Biochemist: The target is a DNA-binding protein from the Terrabacteria group: MDKQQTPPESELPWMSKPANRSLNHAGYFKLEQFTEVTEKEILNIHGVGPKAIRMLKEVLQERGLSFKQD

The starting antibody Fv is: VH: EVQLLESGGGLVQPGGSLRLSCAASGFTFSKSEMSWVRQAPGKGLEWVSSIRESGGSTYYADSVKGRFTISRDNSKNTLYLQMNSLRAEDTAVYYCARSPYGPRGPIAAMDVWGQGTTVTVSS VL: QAVLTQPASLSASPGASASLTCTLRSGLDVGDFHIYWYQQKPGSPPQYLLRYLSDSVKQQGSGVPSRFSGSKDASANAGILLISGLQSEDEADYYCMIDNDFGEVFGGGTKLTVL

The two are predicted to dock like this:
């Protein structure tokens, strides 16, 4: 299964054009940044849906990281 | 008050060119993605193009790629659409719209629209 | 196949409710998208009404009455705009929109008639 890398200097997995664009716009380029925010906070970003959250959680888990808990 | 005002529409022949402007006020223009959306007479809305707040990334509908160029001048709070190789099917009211950004990225898409400017492409 | 499909027209009585649907094409899951809704009256630009992802993630447009609300019907793969307590001024065209890999895409619009 091919994973498309995001633009240069981004650690984010490829999720979708709107999700990657919106997250990079909001200043998310490093996976550890998501440990400081909740899933709900990220879902409030236009273009970011539950599919993007599932993909991010998978990549975070691979690194021993997780979204901030409520 | 947030305002967007389009100008530059008019009558043009097929194959001609036209440049639309959208003057913005009442918000931080440089922190909003901007879009052009058009509406042919009696038809629905069609997204045309969008540009990121910095101007670094542009997006186009397939129907206009290679013919239209979106740009912005953040020092003048102005959005532009350069339209080349115009066709009859480009006849429409053209709206500009903003997509505001908050601390965590885009809050909404196209939450404020201008009044529109009319482009007529006819022989 | 259109990305978003809306019925061309809908009629409802004053005081009743109208349920406007916006169906995503096969291959897209309505659960993954913020669904944006816009109202347009004759001779006027569109106006933003609301966006809906879920009951916990949604936004009402500035000044938009609470009788306008969003929801989803997962079994129909559709976003829904519910307008309760219909008033004559609600007679308008209504468009849904999503942002996907091919750009921002509008539905064809529904003309709501209040009779």
């Amino acid at each position: 299964m091919d994973k498309q890398q995001t633009p240069p200097e981004s650690e984010l997995p490829w999720m979708s054009k709107p999700a990657n664009r919106s997250l990079n716009h909001a200043g998310y380029f490093k996976l550890e940044q998501f440990t400081e925010v909740t899933e709900k906070e990220i879902l409030n970003i236009h273009g970011v849906g539950p599919k993007a959250i599932r993909m991010l959680k998978e990549v975070l888990q691979e690194r021993g990281l997780s979204f901030k808990q409520d | 008050e947030v305002q967007l005002l389009e100008s530059g529409g008019g009558l043009v022949q097929p194959g001609g060119s036209l440049r639309l402007s959208c003057a913005a006020s009442g918000f931080t223009f440089s922190k909003s993605e901007m879009s052009w959306v058009r509406q042919a007479p009696g038809k629905g809305l069609e997204w045309v193009s969008s540009i990121r707040e910095s101007g670094g990334s542009t997006y186009y509908a397939d129907s206009v790629k290679g013919r239209f160029t979106i740009s912005r001048d953040n020092s003048k709070n102005t959005l532009y659409l350069q339209m080349n190789s115009l066709r009859a099917e480009d006849t429409a009211v053209y709206y500009c719209a903003r997509s505001p950004y908050g601390p965590r990225g885009p809050i909404a898409a196209m939450d404020v629209w201008g009044q529109g400017t009319t482009v007529t492409v006819s022989s | 196949q259109a990305v978003l499909t809306q019925p061309a027209s809908l009629s409802a009585s004053p005081g009743a409710s109208a349920s406007l649907t916006c169906t995503l094409r096969s291959g897209l899951d309505v659960g993954d998208f913020h669904i944006y809704w816009y109202q347009q009256k004759p001779g006027s630009p569109p106006q933003y009404l609301l966006r809906y992802l879920s009951d916990s993630v949604k936004q009402q447009g500035s000044g938009v009455p609470s009788r306008f609300s969003g929801s989803k019907d997962a079994s129909a793969n559709a976003g829904i705009l519910l307008i309760s307590g219909l008033q004559s001024e609600d007679e308008a065209d209504y468009y849904c929109m999503i942002d996907n890999d091919f750009g921002e895409v509008f539905g064809g619009g529904t003309k709501l008639t209040v009779l």

Structural biologist: Every structure and outcome here is a prediction, and none rests on measurement.

Biochemist: Numbering each chain sequentially, what does heavy-chain R52S do?

Structural biologist: Its predicted effect is neutral, so the starting design remains the parent. Arg52, in CDR-H2, hydrogen-bonds to target His25 and lies against it. The serine design cannot be placed reliably, so the contacts don't explain why the swap is tolerated.

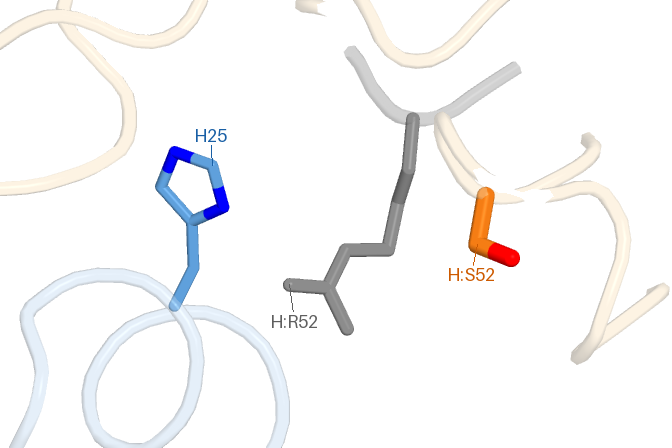
Heavy-chain R52S beside target His25, with the old side chain gray, the new one orange and the target blue. These views use one predicted model apiece and draw its polar contacts as dashes; some don't hold up in repeat predictions, and the text doesn't count them.

Biochemist: What about light-chain H34N/R51E?

Structural biologist: The predicted effect is negative. In the parent, CDR-L1 His34 hydrogen-bonds to the target backbone at Leu43, Ile45 and Val48, and framework Arg51 does so at Asn44. A shorter side chain and a reversed charge may disrupt that network, but the new pose is uncertain and neither swap is tested alone.

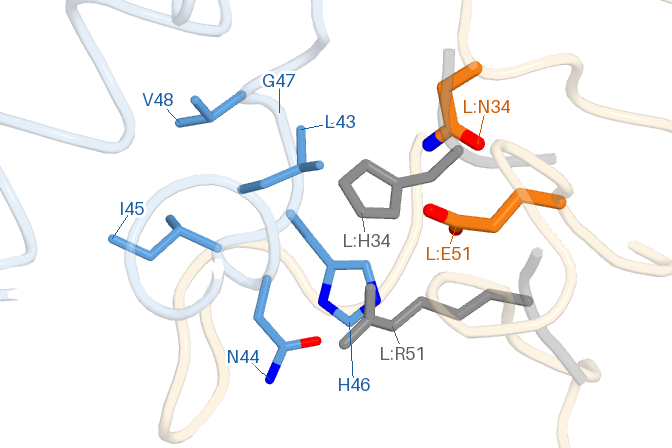
Light-chain H34N/R51E with the target stretch from Leu43 to Val48.

Biochemist: And light-chain D101Y?

Structural biologist: That has a negative predicted effect. Asp101, in CDR-L3, rests against target Lys17 and hydrogen-bonds to its backbone. A bulky tyrosine may be unable to stand in for this small acceptor, though there is no dependable pose to show it.

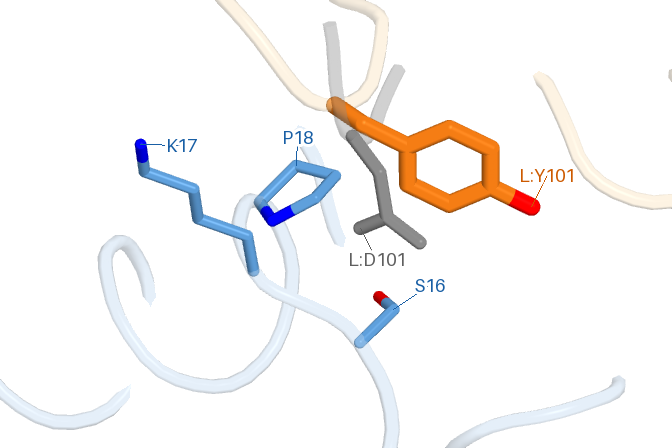
Light-chain D101Y near target Ser16, Lys17 and Pro18.

Biochemist: How does heavy-chain Y101F/P106A/I107Y fare?

Structural biologist: The predicted effect is positive, and this design becomes the parent. All three swaps lie in CDR-H3. Phe101 still meets target His25 but lacks the hydroxyl that bonded to it. Ala106 trades proline's packing against target His46 for a hydrogen bond between their backbones. Tyr107 grazes target Asn44 and His46, where isoleucine has no lasting contact. Light-chain Asp101 also loses its packing against target Lys17. No single swap can take the credit.

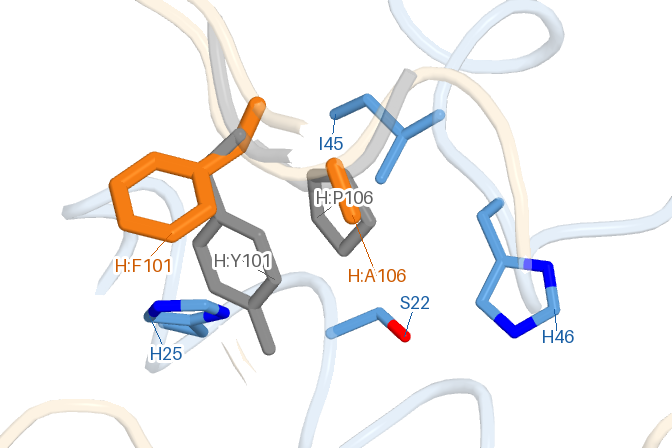
Heavy-chain Y101F/P106A with target Ser22, His25, Ile45 and His46.

Biochemist: What happens with light-chain Y36F?

Structural biologist: The predicted effect is neutral, and the parent stays. This CDR-L1 position loses its hydrogen bond to target His46 but keeps the ring contact, while light-chain Asp101 settles back against target Lys17. That suggests the ring matters more than its hydroxyl.

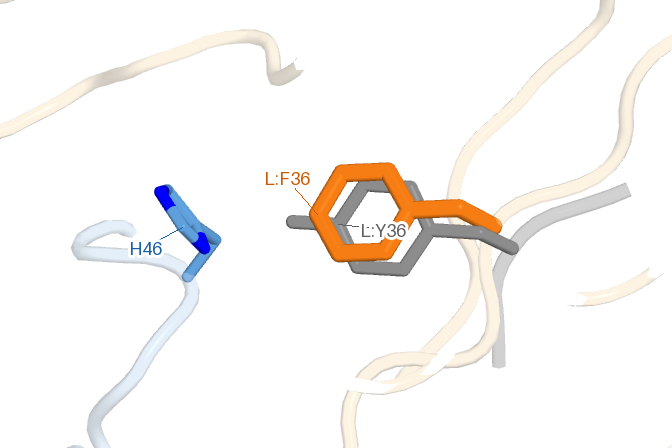
Light-chain Y36F next to target His46.

Biochemist: And heavy-chain R52S/Y107I?

Structural biologist: There is essentially no predicted effect, so neither swap is kept. In this parent, Arg52 leans on target Arg21 and His25 and bonds to the Arg21 backbone, whereas serine only brushes His25. Ile107 keeps a faint contact with target Asn44 but not His46. Heavy-chain Tyr59 gains packing against target Lys17, which might offset the losses.

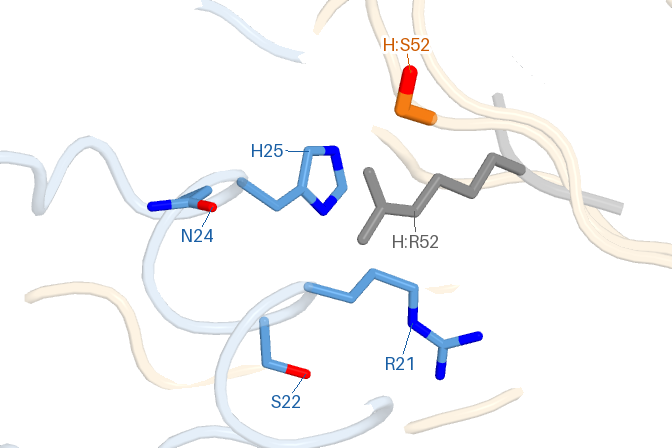
Heavy-chain R52S with target Arg21, Ser22, Asn24 and His25.

Biochemist: What does heavy-chain G105D do?

Structural biologist: Its predicted effect is negative. Gly105, in CDR-H3, only skims target Ala26, and the aspartate design has no reliable pose, so contacts say little. Glycine may allow a loop shape that a residue with a side chain resists.

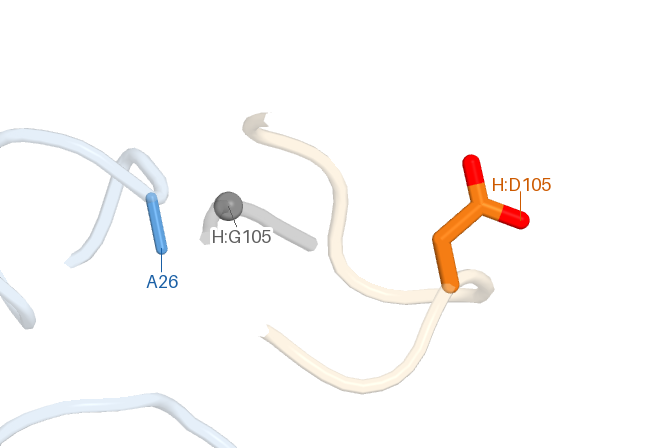
Heavy-chain G105D near target Ala26, with the variant laid onto the parent's pose.

Biochemist: What about heavy-chain A106P?

Structural biologist: Here the predicted effect is positive, making this the parent. The restored proline keeps alanine's backbone hydrogen bond with target His46 and also nestles against target Ser22, His25, Ala26 and Ile45. Its ring probably fills space that a methyl group leaves empty, and it may stiffen the loop.

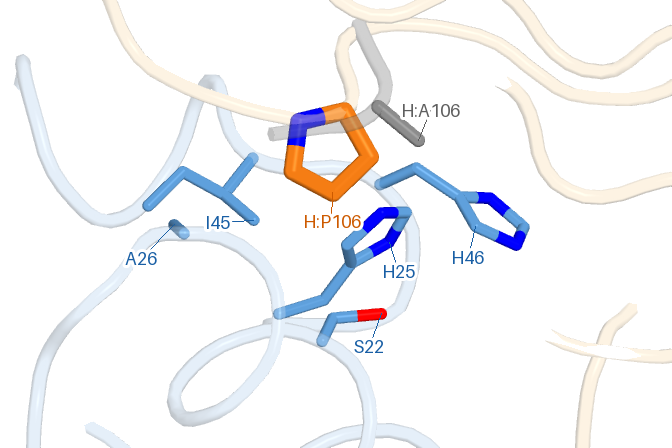
Heavy-chain A106P among target Ser22, His25, Ala26, Ile45 and His46.

Biochemist: Suppose heavy-chain Y59V comes with light-chain L53F?

Structural biologist: The predicted effect is strongly negative. In the parent, CDR-H2 Tyr59 lies against target Arg21, and CDR-L2 Leu53 against target Leu43 and Pro50. Valine may fall short of the arginine, and phenylalanine may crowd the nonpolar patch. The pose is unresolved, and either swap could be responsible.

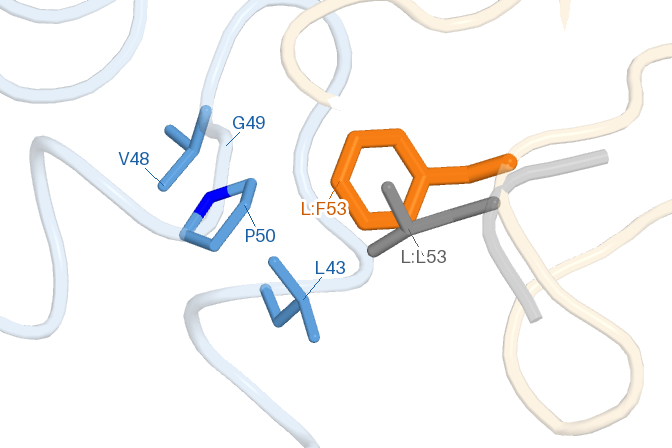
Light-chain L53F with target Leu43, Val48, Gly49 and Pro50.

Biochemist: How about heavy-chain G105T?

Structural biologist: This swap has a negative predicted effect. Threonine loses glycine's light touch on target Ala26, and neighboring Pro106 comes away from target Ser22, His25 and Ala26. Heavy-chain Tyr107 gains packing on target His46, and light-chain His34 a bond to the target Ile45 backbone, apparently without compensating. Taken with aspartate, this suggests the loop needs glycine's small size or flexibility.

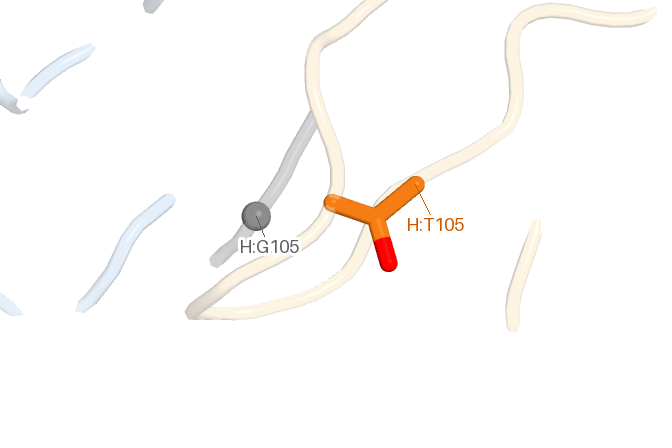
Heavy-chain G105T, with the parent laid onto the new pose and no target residue close enough to draw.

Biochemist: And heavy-chain F101Y/A108L?

Structural biologist: The predicted effect is strongly positive, and both swaps pass into the parent. Tyr101 keeps phenylalanine's packing on target His25 but not Ala26, while Leu108, like alanine, hardly reaches target His46. The gains lie elsewhere: heavy-chain Arg52 bonds to target His25, heavy-chain Arg104 meets target Ile45, and light-chain Asp32 bonds to the target Lys51 backbone. CDR-H3 may be seated better, but the swapped residues' own contacts don't explain the result, and their shares can't be separated.

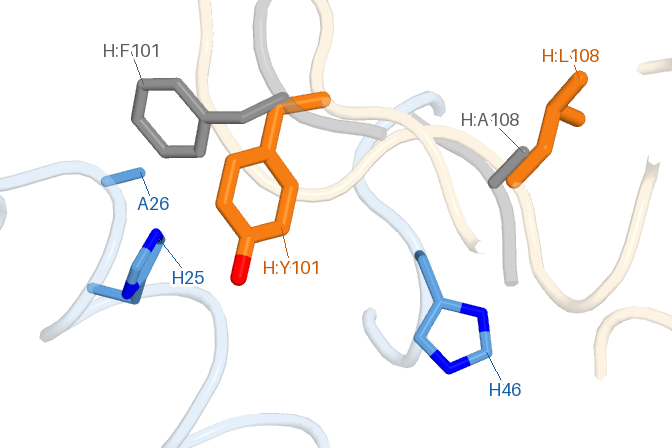
Heavy-chain F101Y/A108L with target His25, Ala26 and His46.

Biochemist: What comes of light-chain D32Q/R51N?

Structural biologist: A large negative predicted effect. In the parent, CDR-L1 Asp32 forms a salt bridge with target Arg54, rests on target Lys51 and bonds to its backbone. Light-chain Arg51 bonds to both the backbone and side chain of target Asn44. Glutamine removes a charge, and asparagine loses both charge and reach. Either could matter, though no trustworthy pose emerges.

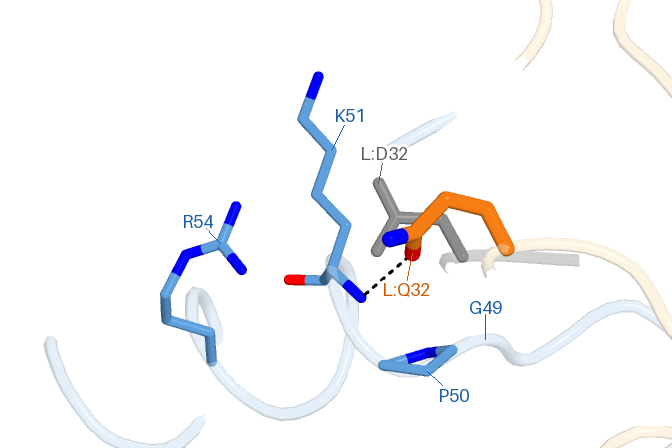
Light-chain D32Q near target Gly49, Pro50, Lys51 and Arg54.

Biochemist: What about light-chain Y36E?

Structural biologist: Its predicted effect is strongly negative. Glutamate, like tyrosine, touches target His46 and hydrogen-bonds to it. However, heavy-chain Pro106 loses its backbone bond to that histidine, heavy-chain Arg104 its packing on target Glu41, and light-chain Arg51 its bond to the target Asn44 side chain. Since phenylalanine is tolerated, I infer that replacing the ring with a charge unsettles the surrounding interface.

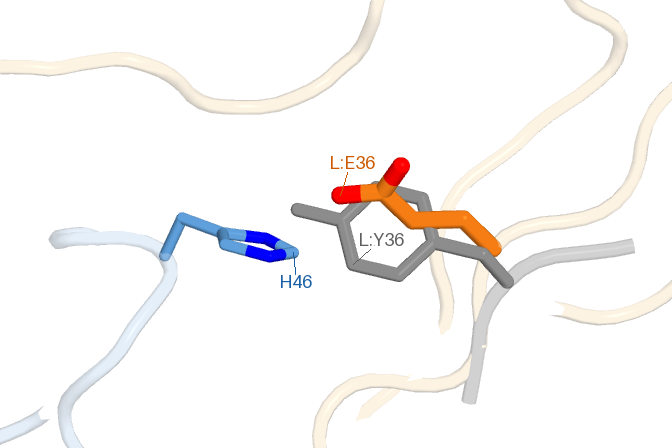
Light-chain Y36E beside target His46.

Biochemist: And heavy-chain R104E with light-chain G31A/Y36H?

Structural biologist: Together their predicted effect is strongly negative. Arg104, in CDR-H3, lies along target Glu41 and Ile45 and forms a salt bridge with Glu41. Glutamate holds no stable contact, plausibly through charge repulsion. Light-chain Ala31 grazes target Pro50 as glycine does, and light-chain His36 keeps the packing on target His46 without the hydrogen bond.

The pose also moves. Heavy-chain Glu33 pairs with target Arg21, and light-chain His34 gains contacts with target Ile45 and His46. Meanwhile heavy-chain Arg52 loses its bond to target His25, and heavy-chain Pro106 leaves target Ser22 and His25. The blame can't be assigned to one swap.

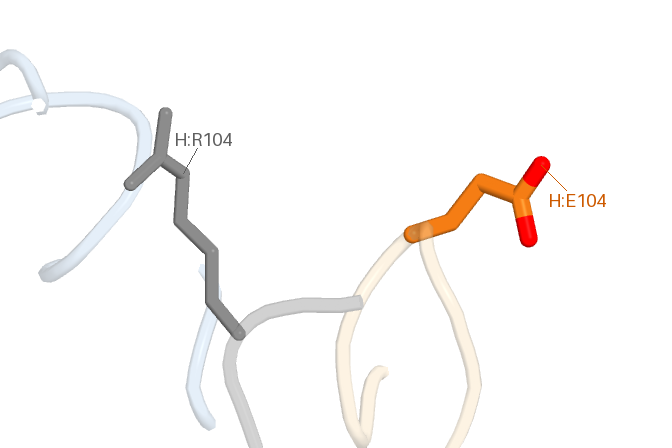
Heavy-chain R104E, with the parent laid onto the new pose and no target residue near enough to show.

Biochemist: What does heavy-chain S57D do?

Structural biologist: The predicted effect is positive, so this design becomes the parent. Serine at this CDR-H2 position has no persistent target contact, whereas aspartate hydrogen-bonds to target His25. That histidine gives up its bonds to heavy-chain Arg52 and Glu53 and its packing with heavy-chain Tyr101. A well-placed carboxylate may simply be a better partner for its imidazole.

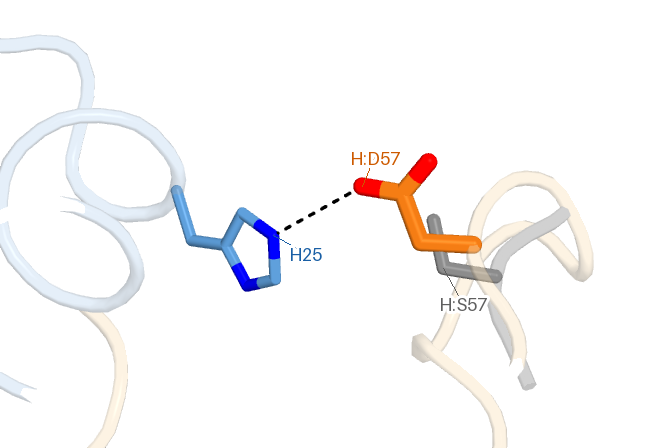
Heavy-chain S57D beside target His25.

Biochemist: How does heavy-chain Y59F/P106R with light-chain Y36T fare?

Structural biologist: It has a strongly negative predicted effect. Phe59 preserves the packing on target Arg21. Arg106 keeps the backbone bond and adds side-chain contacts with target His46, but abandons proline's seat on target Ser22, His25, Ala26 and Ile45. Thr36 loses tyrosine's bond and scarcely reaches His46.

Heavy-chain Glu53 and Tyr101 regain contacts with target His25, but heavy-chain Asp57 and light-chain Arg51 and Asp99 lose hydrogen bonds, and heavy-chain Arg52 comes close to the like charge of target Arg21. Losing the proline and light-chain tyrosine rings is a plausible cause, though no swap is isolated.

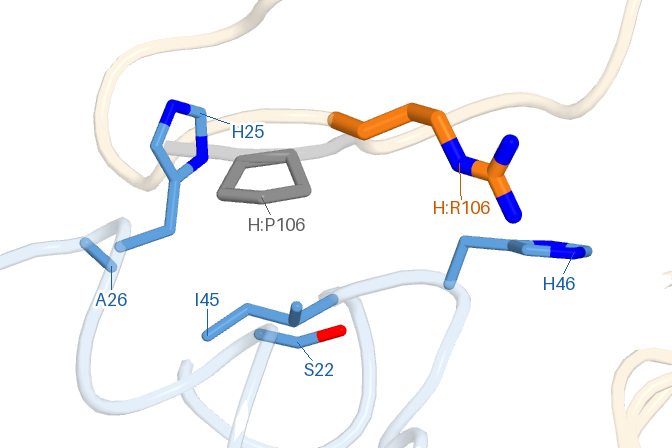
Heavy-chain P106R with target Ser22, His25, Ala26, Ile45 and His46.

Biochemist: Which design comes out best overall?

Structural biologist: The one carrying heavy-chain S57D/I107Y/A108L, whose predicted effect relative to the start is strongly positive: VH: EVQLLESGGGLVQPGGSLRLSCAASGFTFSKSEMSWVRQAPGKGLEWVSSIRESGGDTYYADSVKGRFTISRDNSKNTLYLQMNSLRAEDTAVYYCARSPYGPRGPYLAMDVWGQGTTVTVSS VL: QAVLTQPASLSASPGASASLTCTLRSGLDVGDFHIYWYQQKPGSPPQYLLRYLSDSVKQQGSGVPSRFSGSKDASANAGILLISGLQSEDEADYYCMIDNDFGEVFGGGTKLTVL

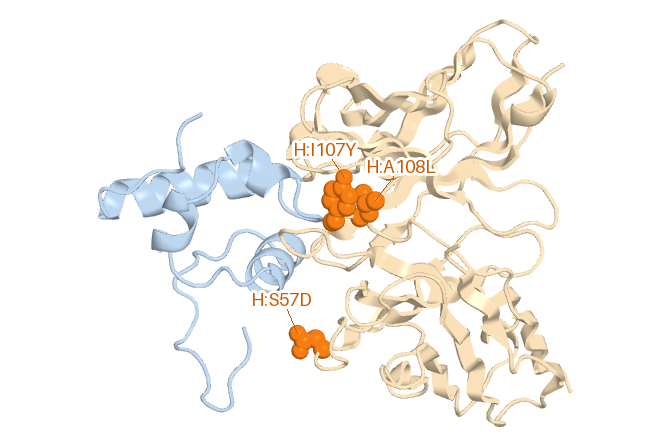
The whole final complex, with the target pale blue, the binder pale orange and the side chains that differ from the start as orange spheres.

Biochemist: So what does this target want from a binder?

Structural biologist: The predictions favor an interface built around target His25 and His46. On the heavy chain, that means an acceptor such as Asp57 for His25, Pro106 fitted against both histidines, and glycine at 105. Tyr101 with Leu108 is favored as a pair, while Arg52 and Tyr107 appear replaceable where tested. On the light chain, position 36 suits tyrosine or phenylalanine against target His46.

Around that center, the best design matches charges: heavy-chain Arg104 with target Glu41, light-chain Asp32 with target Arg54, and light-chain Asp99 with target Arg21. Light-chain His34, Arg51 and Asp101 bond to the target backbone, while heavy-chain Tyr59 and light-chain Leu53 and Val57 supply packing, though most of these are never varied alone.

The predictions argue against aspartate or threonine at heavy-chain 105, glutamate at light-chain 36, tyrosine at light-chain 101, and combinations that strip away those charge pairs or backbone bonds.